Engineer: The target is the bacterial flagellar protein FliJ: MAPKFSLQTVLDVRHSKVEALEIEMGKLQLAQQEKIALEETLQRLKFNLFDQLQDQMVGDMDLVLIEQLRGNIDQVEEGIQITRQVIEELGKRIEAKRRELVAARQDEETLDILKRKEQDRFAAEMRRKENNLQDDLYISRIYRMRNQSV

The starting nanobody, numbered sequentially along its chain, is: QVQLVESGGGLVQAGGSLRLSCAASGFIFSESLMGWYRQAPGKEREFVAAIYVVFGFTYYADSVKGRFTISRDNAKNTVYLQMNSLKPEDTAVYYCAVKELASTRGPRGPKYWGQGTQVTVSS

Predicted structure:
Amino acid sequence: MAPKFSLQTVLDVRHSKVEALEIEMGKLQLAQQEKIALEETLQRLKFNLFDQLQDQMVGDMDLVLIEQLRGNIDQVEEGIQITRQVIEELGKRIEAKRRELVAARQDEETLDILKRKEQDRFAAEMRRKENNLQDDLYISRIYRMRNQSV
Amino acid sequence: QVQLVESGGGLVQAGGSLRLSCAASGFIFSESLMGWYRQAPGKEREFVAAIYVVFGFTYYADSVKGRFTISRDNAKNTVYLQMNSLKPEDTAVYYCAVKELASTRGPRGPKYWGQGTQVTVSS
């Protein structure tokens, strides 16, 4: 059984940092997707409101309803622009988090490499010890066999 | 499939109040124009109120402005019609209805209808 890696506590901390960053990035991505879906809904709402406005201009005109519809379209256009700004801001945060994650993964990999080197060194030492034991057992067997007489 | 289930109807005296509920399923609630229509015996179905769910824009027939309020609860996928200062003329079967925002330009009015709930206002 190999001995405990000398920097295992540091490796555990770096691994936990990677996991936390992955979770944070996933939350940002979900939030962005929700805003993208919202913008799509607002675009459909705007189209529907324009359709209603067109219907009012063909028949008997209700000027109060026409002004209400125009105001509603203006409010939706403002909502779309605000939503686009949020999407853009989330995109910047996602990219920043991605860069942090890449750096954290590189830090973790550096320790993984060191851990493998320690494991390889221990395995080589154990092979040398086993080879010496096999040599000793072989010599002991040969000595025992020469002393067994028929 | 789209389902609209109305509830809350009943008998009430003039001047009273009722709240109708419409539980919705089978479509994306936020992507809809939902409303209430009513039909008295022997009369054509008439518009009462509508709401664009995603933004909360509301529209009312002149006969009910100031007395009725349409609202929604996004968590419950439900639309409400609060009816105050009820008159005998409000007596009708009230229908919940929906048109999806993605519907192509075409026939006016809602695509899907509920079964209706009776509202009776006694003098």

Analyst: All structures and binding changes here are computed, and none has been confirmed by measurement.

Engineer: What happens with E31D and Y52L in the nanobody?

Analyst: Predicted affinity decreases sharply. In the parent, the best design so far, CDR1's Glu31 hydrogen-bonds to target Thr41 and forms a salt bridge with Arg44. CDR2's Tyr52 lies against target Leu45 and Leu49 and hydrogen-bonds to Asn48 and Gln52. Aspartate has less reach and leucine cannot make those bonds, so either could explain why the mutant has no reliable placement.

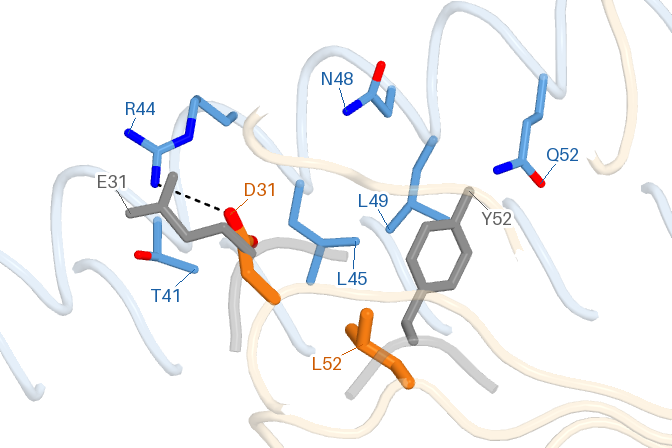
E31D and Y52L, with old side chains in gray, new ones in orange, and target residues including Thr41, Arg44, Asn48 and Gln52 in blue. Here and below, any dashes link polar atoms that lie close in one sampled model; the text counts only contacts that most of the models share.

Engineer: How about L101I, in CDR3?

Analyst: It is predicted to impair binding severely. The parent's Leu101 rests against target Leu45 and Asn48, but the mutant's position is uncertain. Isoleucine branches closer to the backbone and may fit less well, though the contacts don't explain so large an effect.

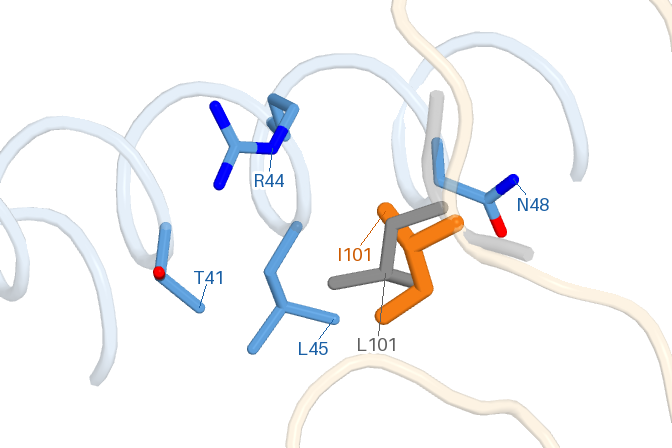
L101I beside target Leu45 and Asn48.

Engineer: And E31I?

Analyst: Predicted affinity decreases steeply, and no dependable complex emerges. Isoleucine can reproduce neither the hydrogen bond to target Thr41 nor the salt bridge with Arg44, which suggests this site needs a polar side chain.

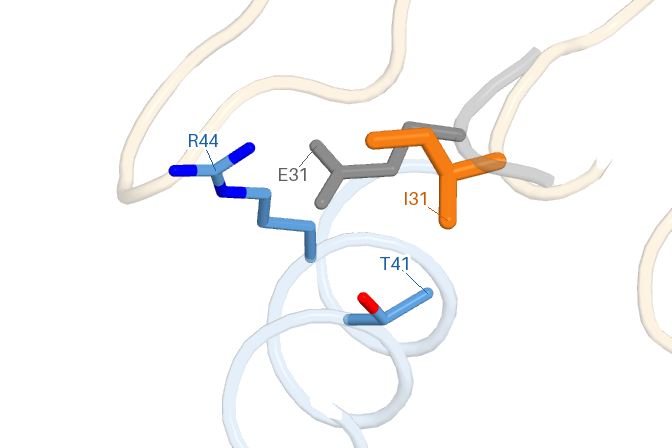
E31I near target Thr41 and Arg44.

Engineer: What do Y59F in CDR2 and S103K in CDR3 do together?

Analyst: They are predicted to improve binding, so this mutant becomes the parent. Phe59 gives up tyrosine's hydrogen bond to target Asn72, still touches Leu65, Gln68 and Leu69, and adds Gln52. Ser103 had no consistent contact, whereas Lys103 lies along target Arg44 despite their like charges. Target Asn48 also trades its hydrogen bond with the binder's Tyr52 for one with the Ala102 backbone. Added packing may outweigh the costs, but neither substitution can be credited alone.

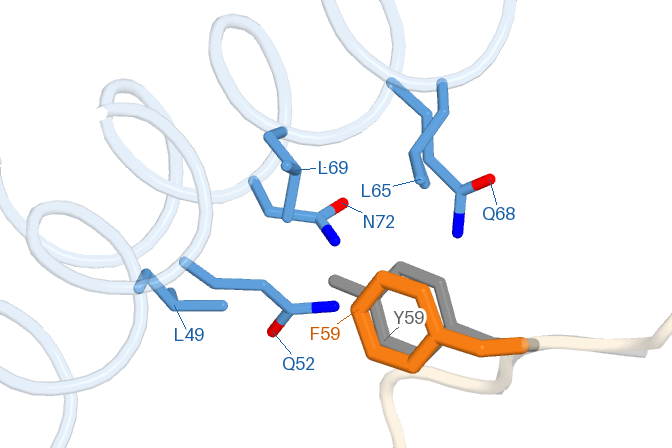
Y59F among target Gln52, Leu65, Gln68, Leu69 and Asn72.

Engineer: What about F55Q in CDR2, combined with L101I?

Analyst: Predicted affinity decreases. The binder's Phe55 spans target Leu42, Leu45, Gln75 and Val76, while Gln55 reaches only the leucines, so a polar amide probably suits this largely hydrophobic patch poorly. Ile101 keeps leucine's contacts with target Arg44, Leu45 and Asn48 here, but its earlier result means it may share the blame.

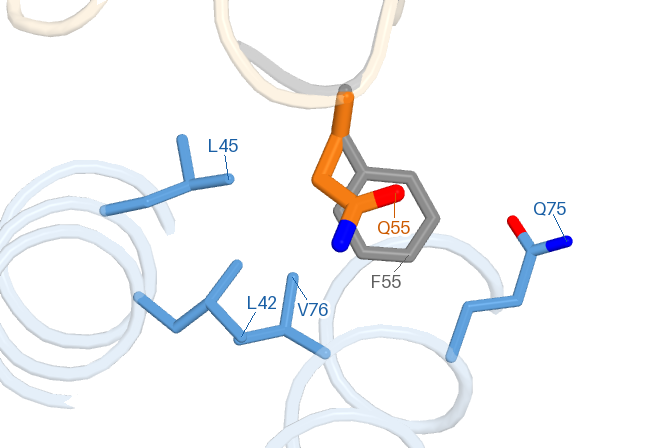
F55Q with target Leu42, Leu45, Gln75 and Val76.

Engineer: How does L101D fare?

Analyst: A large decrease in affinity is predicted, with no trustworthy binding arrangement. Aspartate might seem a partner for target Arg44, but it also puts a charge where leucine covered Leu45. Shedding water there is probably costly.

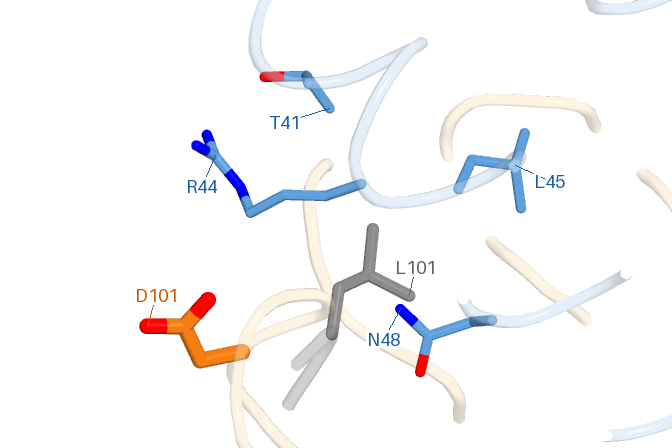
L101D near target Arg44, Leu45 and Asn48.

Engineer: And L101A with R105K, both in CDR3?

Analyst: The pair is predicted to impair binding greatly, leaving the complex poorly defined. Alanine removes most of the side chain that covered target Leu45. The parent's Arg105 forms salt bridges with target Asp51 and Asp55 and hydrogen-bonds to Gln54. Lysine keeps the charge but lacks arginine's broad bonding head, so either substitution could be responsible.

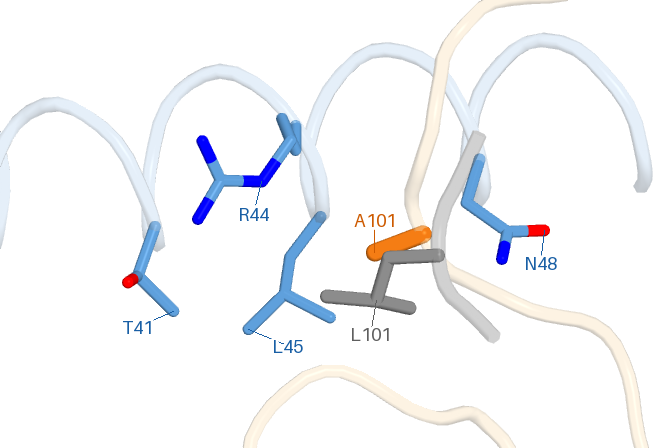
L101A beside target Arg44, Leu45 and Asn48.

Engineer: What does Y52F do?

Analyst: Predicted affinity decreases drastically. The parent's Tyr52 sits against target Leu45, Asn48 and Leu49 and hydrogen-bonds to Gln52, while the mutant cannot be placed reliably. Only the hydroxyl is removed, so that bond appears important.

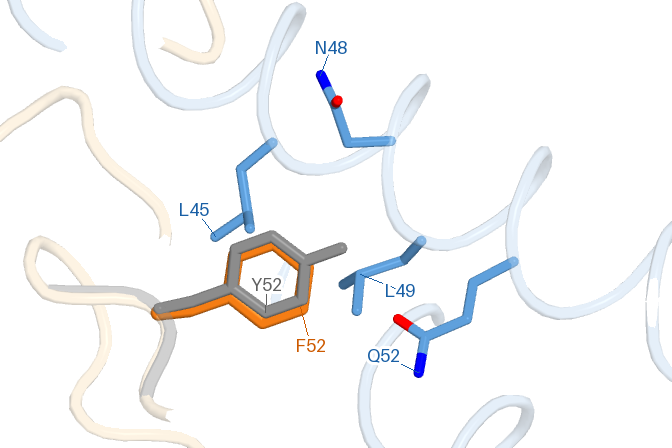
Y52F with target Leu45, Asn48, Leu49 and Gln52.

Engineer: Take T104R with R105H, in CDR3.

Analyst: These are predicted to impair binding heavily, and no clear binding mode remains. The parent's Thr104 only grazes target Phe47. Histidine at 105 is shorter than arginine and mostly neutral, so it probably cannot sustain the salt bridges with target Asp51 and Asp55. An arginine one position earlier doesn't rescue the mutant and could do harm itself.

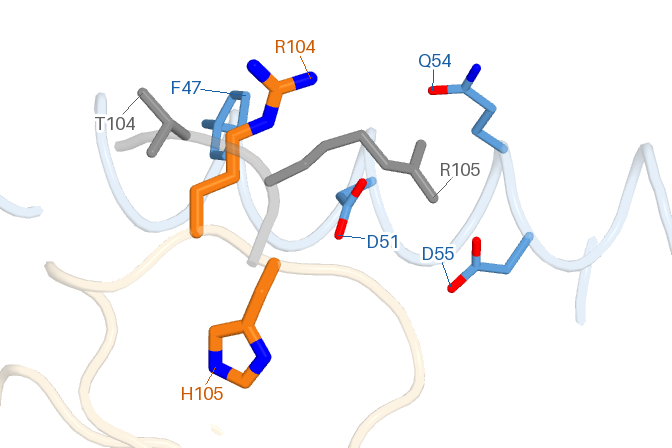
T104R and R105H near target Phe47, Asp51, Gln54 and Asp55.

Engineer: What about V54Y and F57S, in CDR2?

Analyst: Predicted affinity decreases by a wide margin, and the mutant's placement is doubtful. In the parent, Val54 nestles against target Thr41 and Leu45, and Phe57 covers Leu45, Leu49, Asn72, Gln75 and Val76. Tyrosine may crowd the first site, while serine would leave much of the second bare.

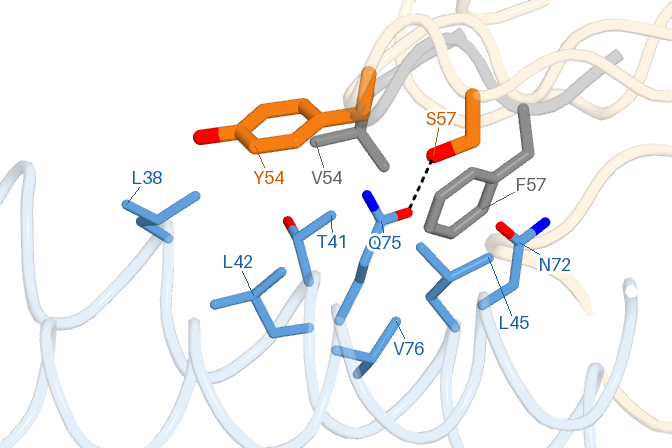
V54Y and F57S among target Thr41, Leu45, Asn72, Gln75 and Val76.

Engineer: And Y52F paired with L101E?

Analyst: The prediction is a steep decrease in affinity, without a credible complex. The hydroxyl that bonds to target Gln52 is gone, and glutamate brings a charge beside Leu45. Y52F alone already had such an effect, so this says little about glutamate.

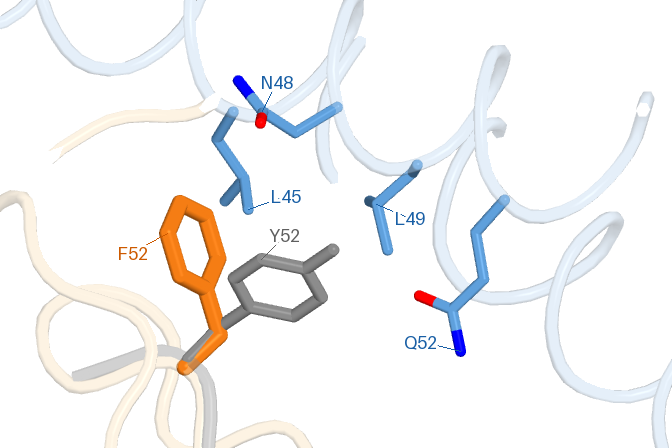
Y52F beside target Leu45, Asn48, Leu49 and Gln52.

Engineer: How do V54M and, in CDR3, R108H compare with the parent?

Analyst: They are predicted to impair binding considerably, and the mutant finds no convincing position. Methionine may be too long for valine's spot by target Thr41 and Leu45. Histidine would probably lose Arg108's salt bridge with target Asp55. Their effects can't be separated.

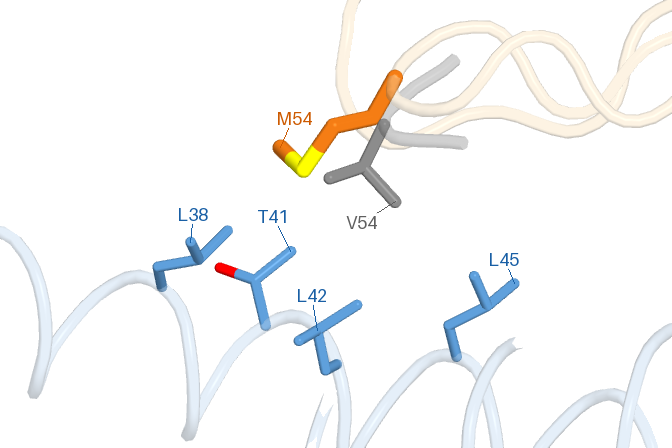
V54M near target Leu38, Thr41, Leu42 and Leu45.

Engineer: What happens with E31R?

Analyst: Predicted affinity increases, making this the new parent. Arg31 keeps the hydrogen bond to target Thr41 and forms a salt bridge with Glu40 in place of glutamate's with Arg44, whose like charge is now close by. The binder's Leu101 backbone also gains a hydrogen bond to Arg44. Since glutamate and arginine both hold the interface and isoleucine doesn't, length and polarity seem more essential than the sign of the charge.

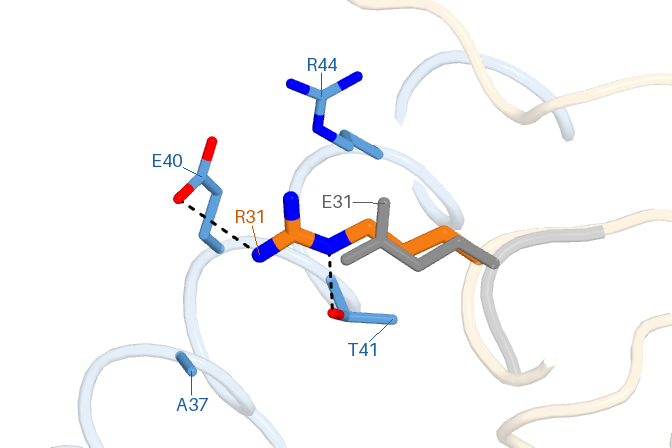
E31R with target Ala37, Glu40, Thr41 and Arg44.

Engineer: And R105L?

Analyst: It is predicted to impair binding dramatically, with no reliable complex. Leucine cannot replace arginine's salt bridges with target Asp51 and Asp55 or its hydrogen bond to Gln54. This lone substitution gives the clearest evidence that those polar contacts matter.

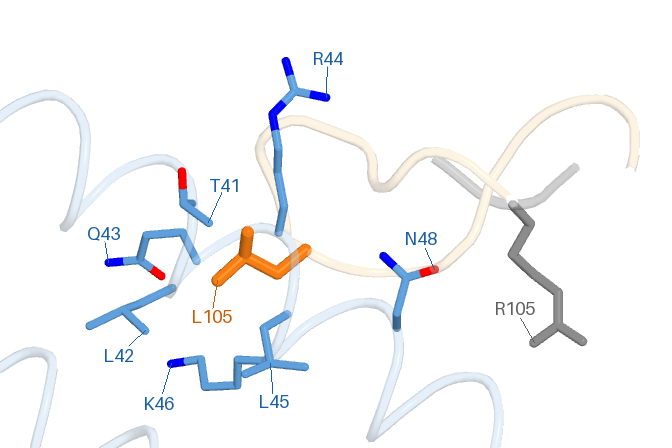
R105L, with target residues including Arg44, Leu45, Lys46 and Asn48.

Engineer: What of A102V and R108F, both in CDR3?

Analyst: Predicted affinity decreases substantially, and the binding arrangement becomes uncertain. The parent's Ala102 backbone hydrogen-bonds to target Asn48, and a branched valine might disturb that approach. Phenylalanine cannot make the salt bridges Arg108 now has with target Asp51 and Asp55. Either could account for the result.

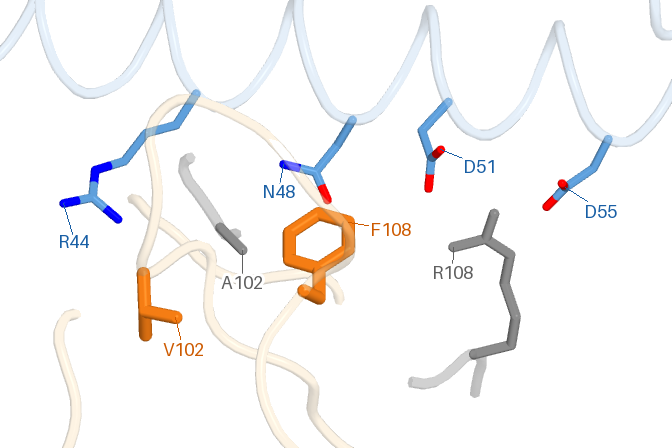
A102V and R108F near target Arg44, Asn48, Asp51 and Asp55.

Engineer: How about F55M with A102G?

Analyst: This pair is predicted to improve binding and is carried forward. Met55 retains phenylalanine's contacts with target Leu42, Leu45, Gln75 and Val76, and Gly102 keeps the backbone hydrogen bond to Asn48. Greater flexibility might ease the fit, but the unchanged contacts don't explain the gain or show which substitution provides it.

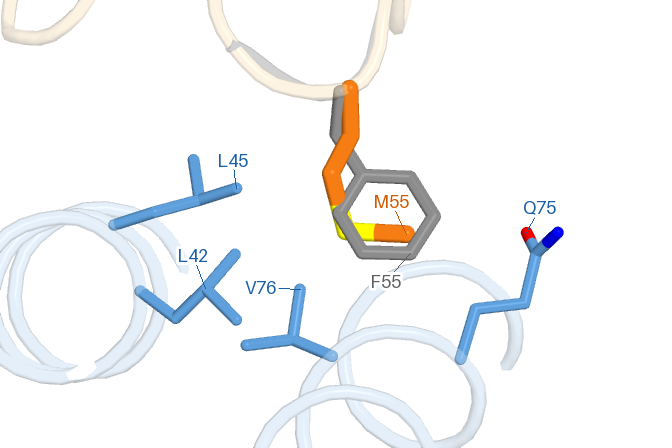
F55M among target Leu42, Leu45, Gln75 and Val76.

Engineer: Which design is best overall?

Analyst: That last mutant, carrying E31R, F55M, Y59F, A102G and S103K. Its predicted affinity is far above the starting design's, and its interface is modelled with confidence. In this complex the binder's Lys103 makes the salt bridge with target Glu40, while Arg31 hydrogen-bonds to Thr41 and the Ala37 backbone.

Its sequence is: QVQLVESGGGLVQAGGSLRLSCAASGFIFSRSLMGWYRQAPGKEREFVAAIYVVMGFTFYADSVKGRFTISRDNAKNTVYLQMNSLKPEDTAVYYCAVKELGKTRGPRGPKYWGQGTQVTVSS

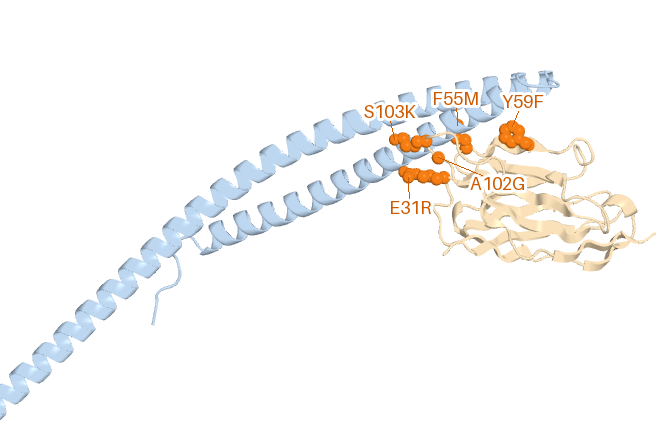
The whole final complex, with the target in pale blue, the binder in pale orange and side chains that differ from the start as orange spheres.

Engineer: So what does FliJ want from a binder?

Analyst: The predictions favor hydrophobic cover for the helical surface around target Leu42, Leu45, Leu49, Leu69 and Val76. The binder supplies it with a compact Val54, methionine or phenylalanine at 55, aromatic rings at 57 and 59, and leucine at 101. Tyr52 needs its hydroxyl for target Gln52, whereas position 59 can do without one.

Around that core, they favor a long polar side chain at binder position 31, preferably arginine, with Lys103 near target Glu40 and arginines at 105 and 108 facing the acidic Asp51 and Asp55 patch. A small residue at 102 appears to suit the backbone bond to target Asn48.

They argue against isoleucine at binder position 31, replacing Leu101 or Arg105, and removing Tyr52's hydroxyl. Enlarging 54 or 102, shrinking 57, putting glutamine at 55 and replacing Arg108 also look unfavorable, although those substitutions appear only in pairs.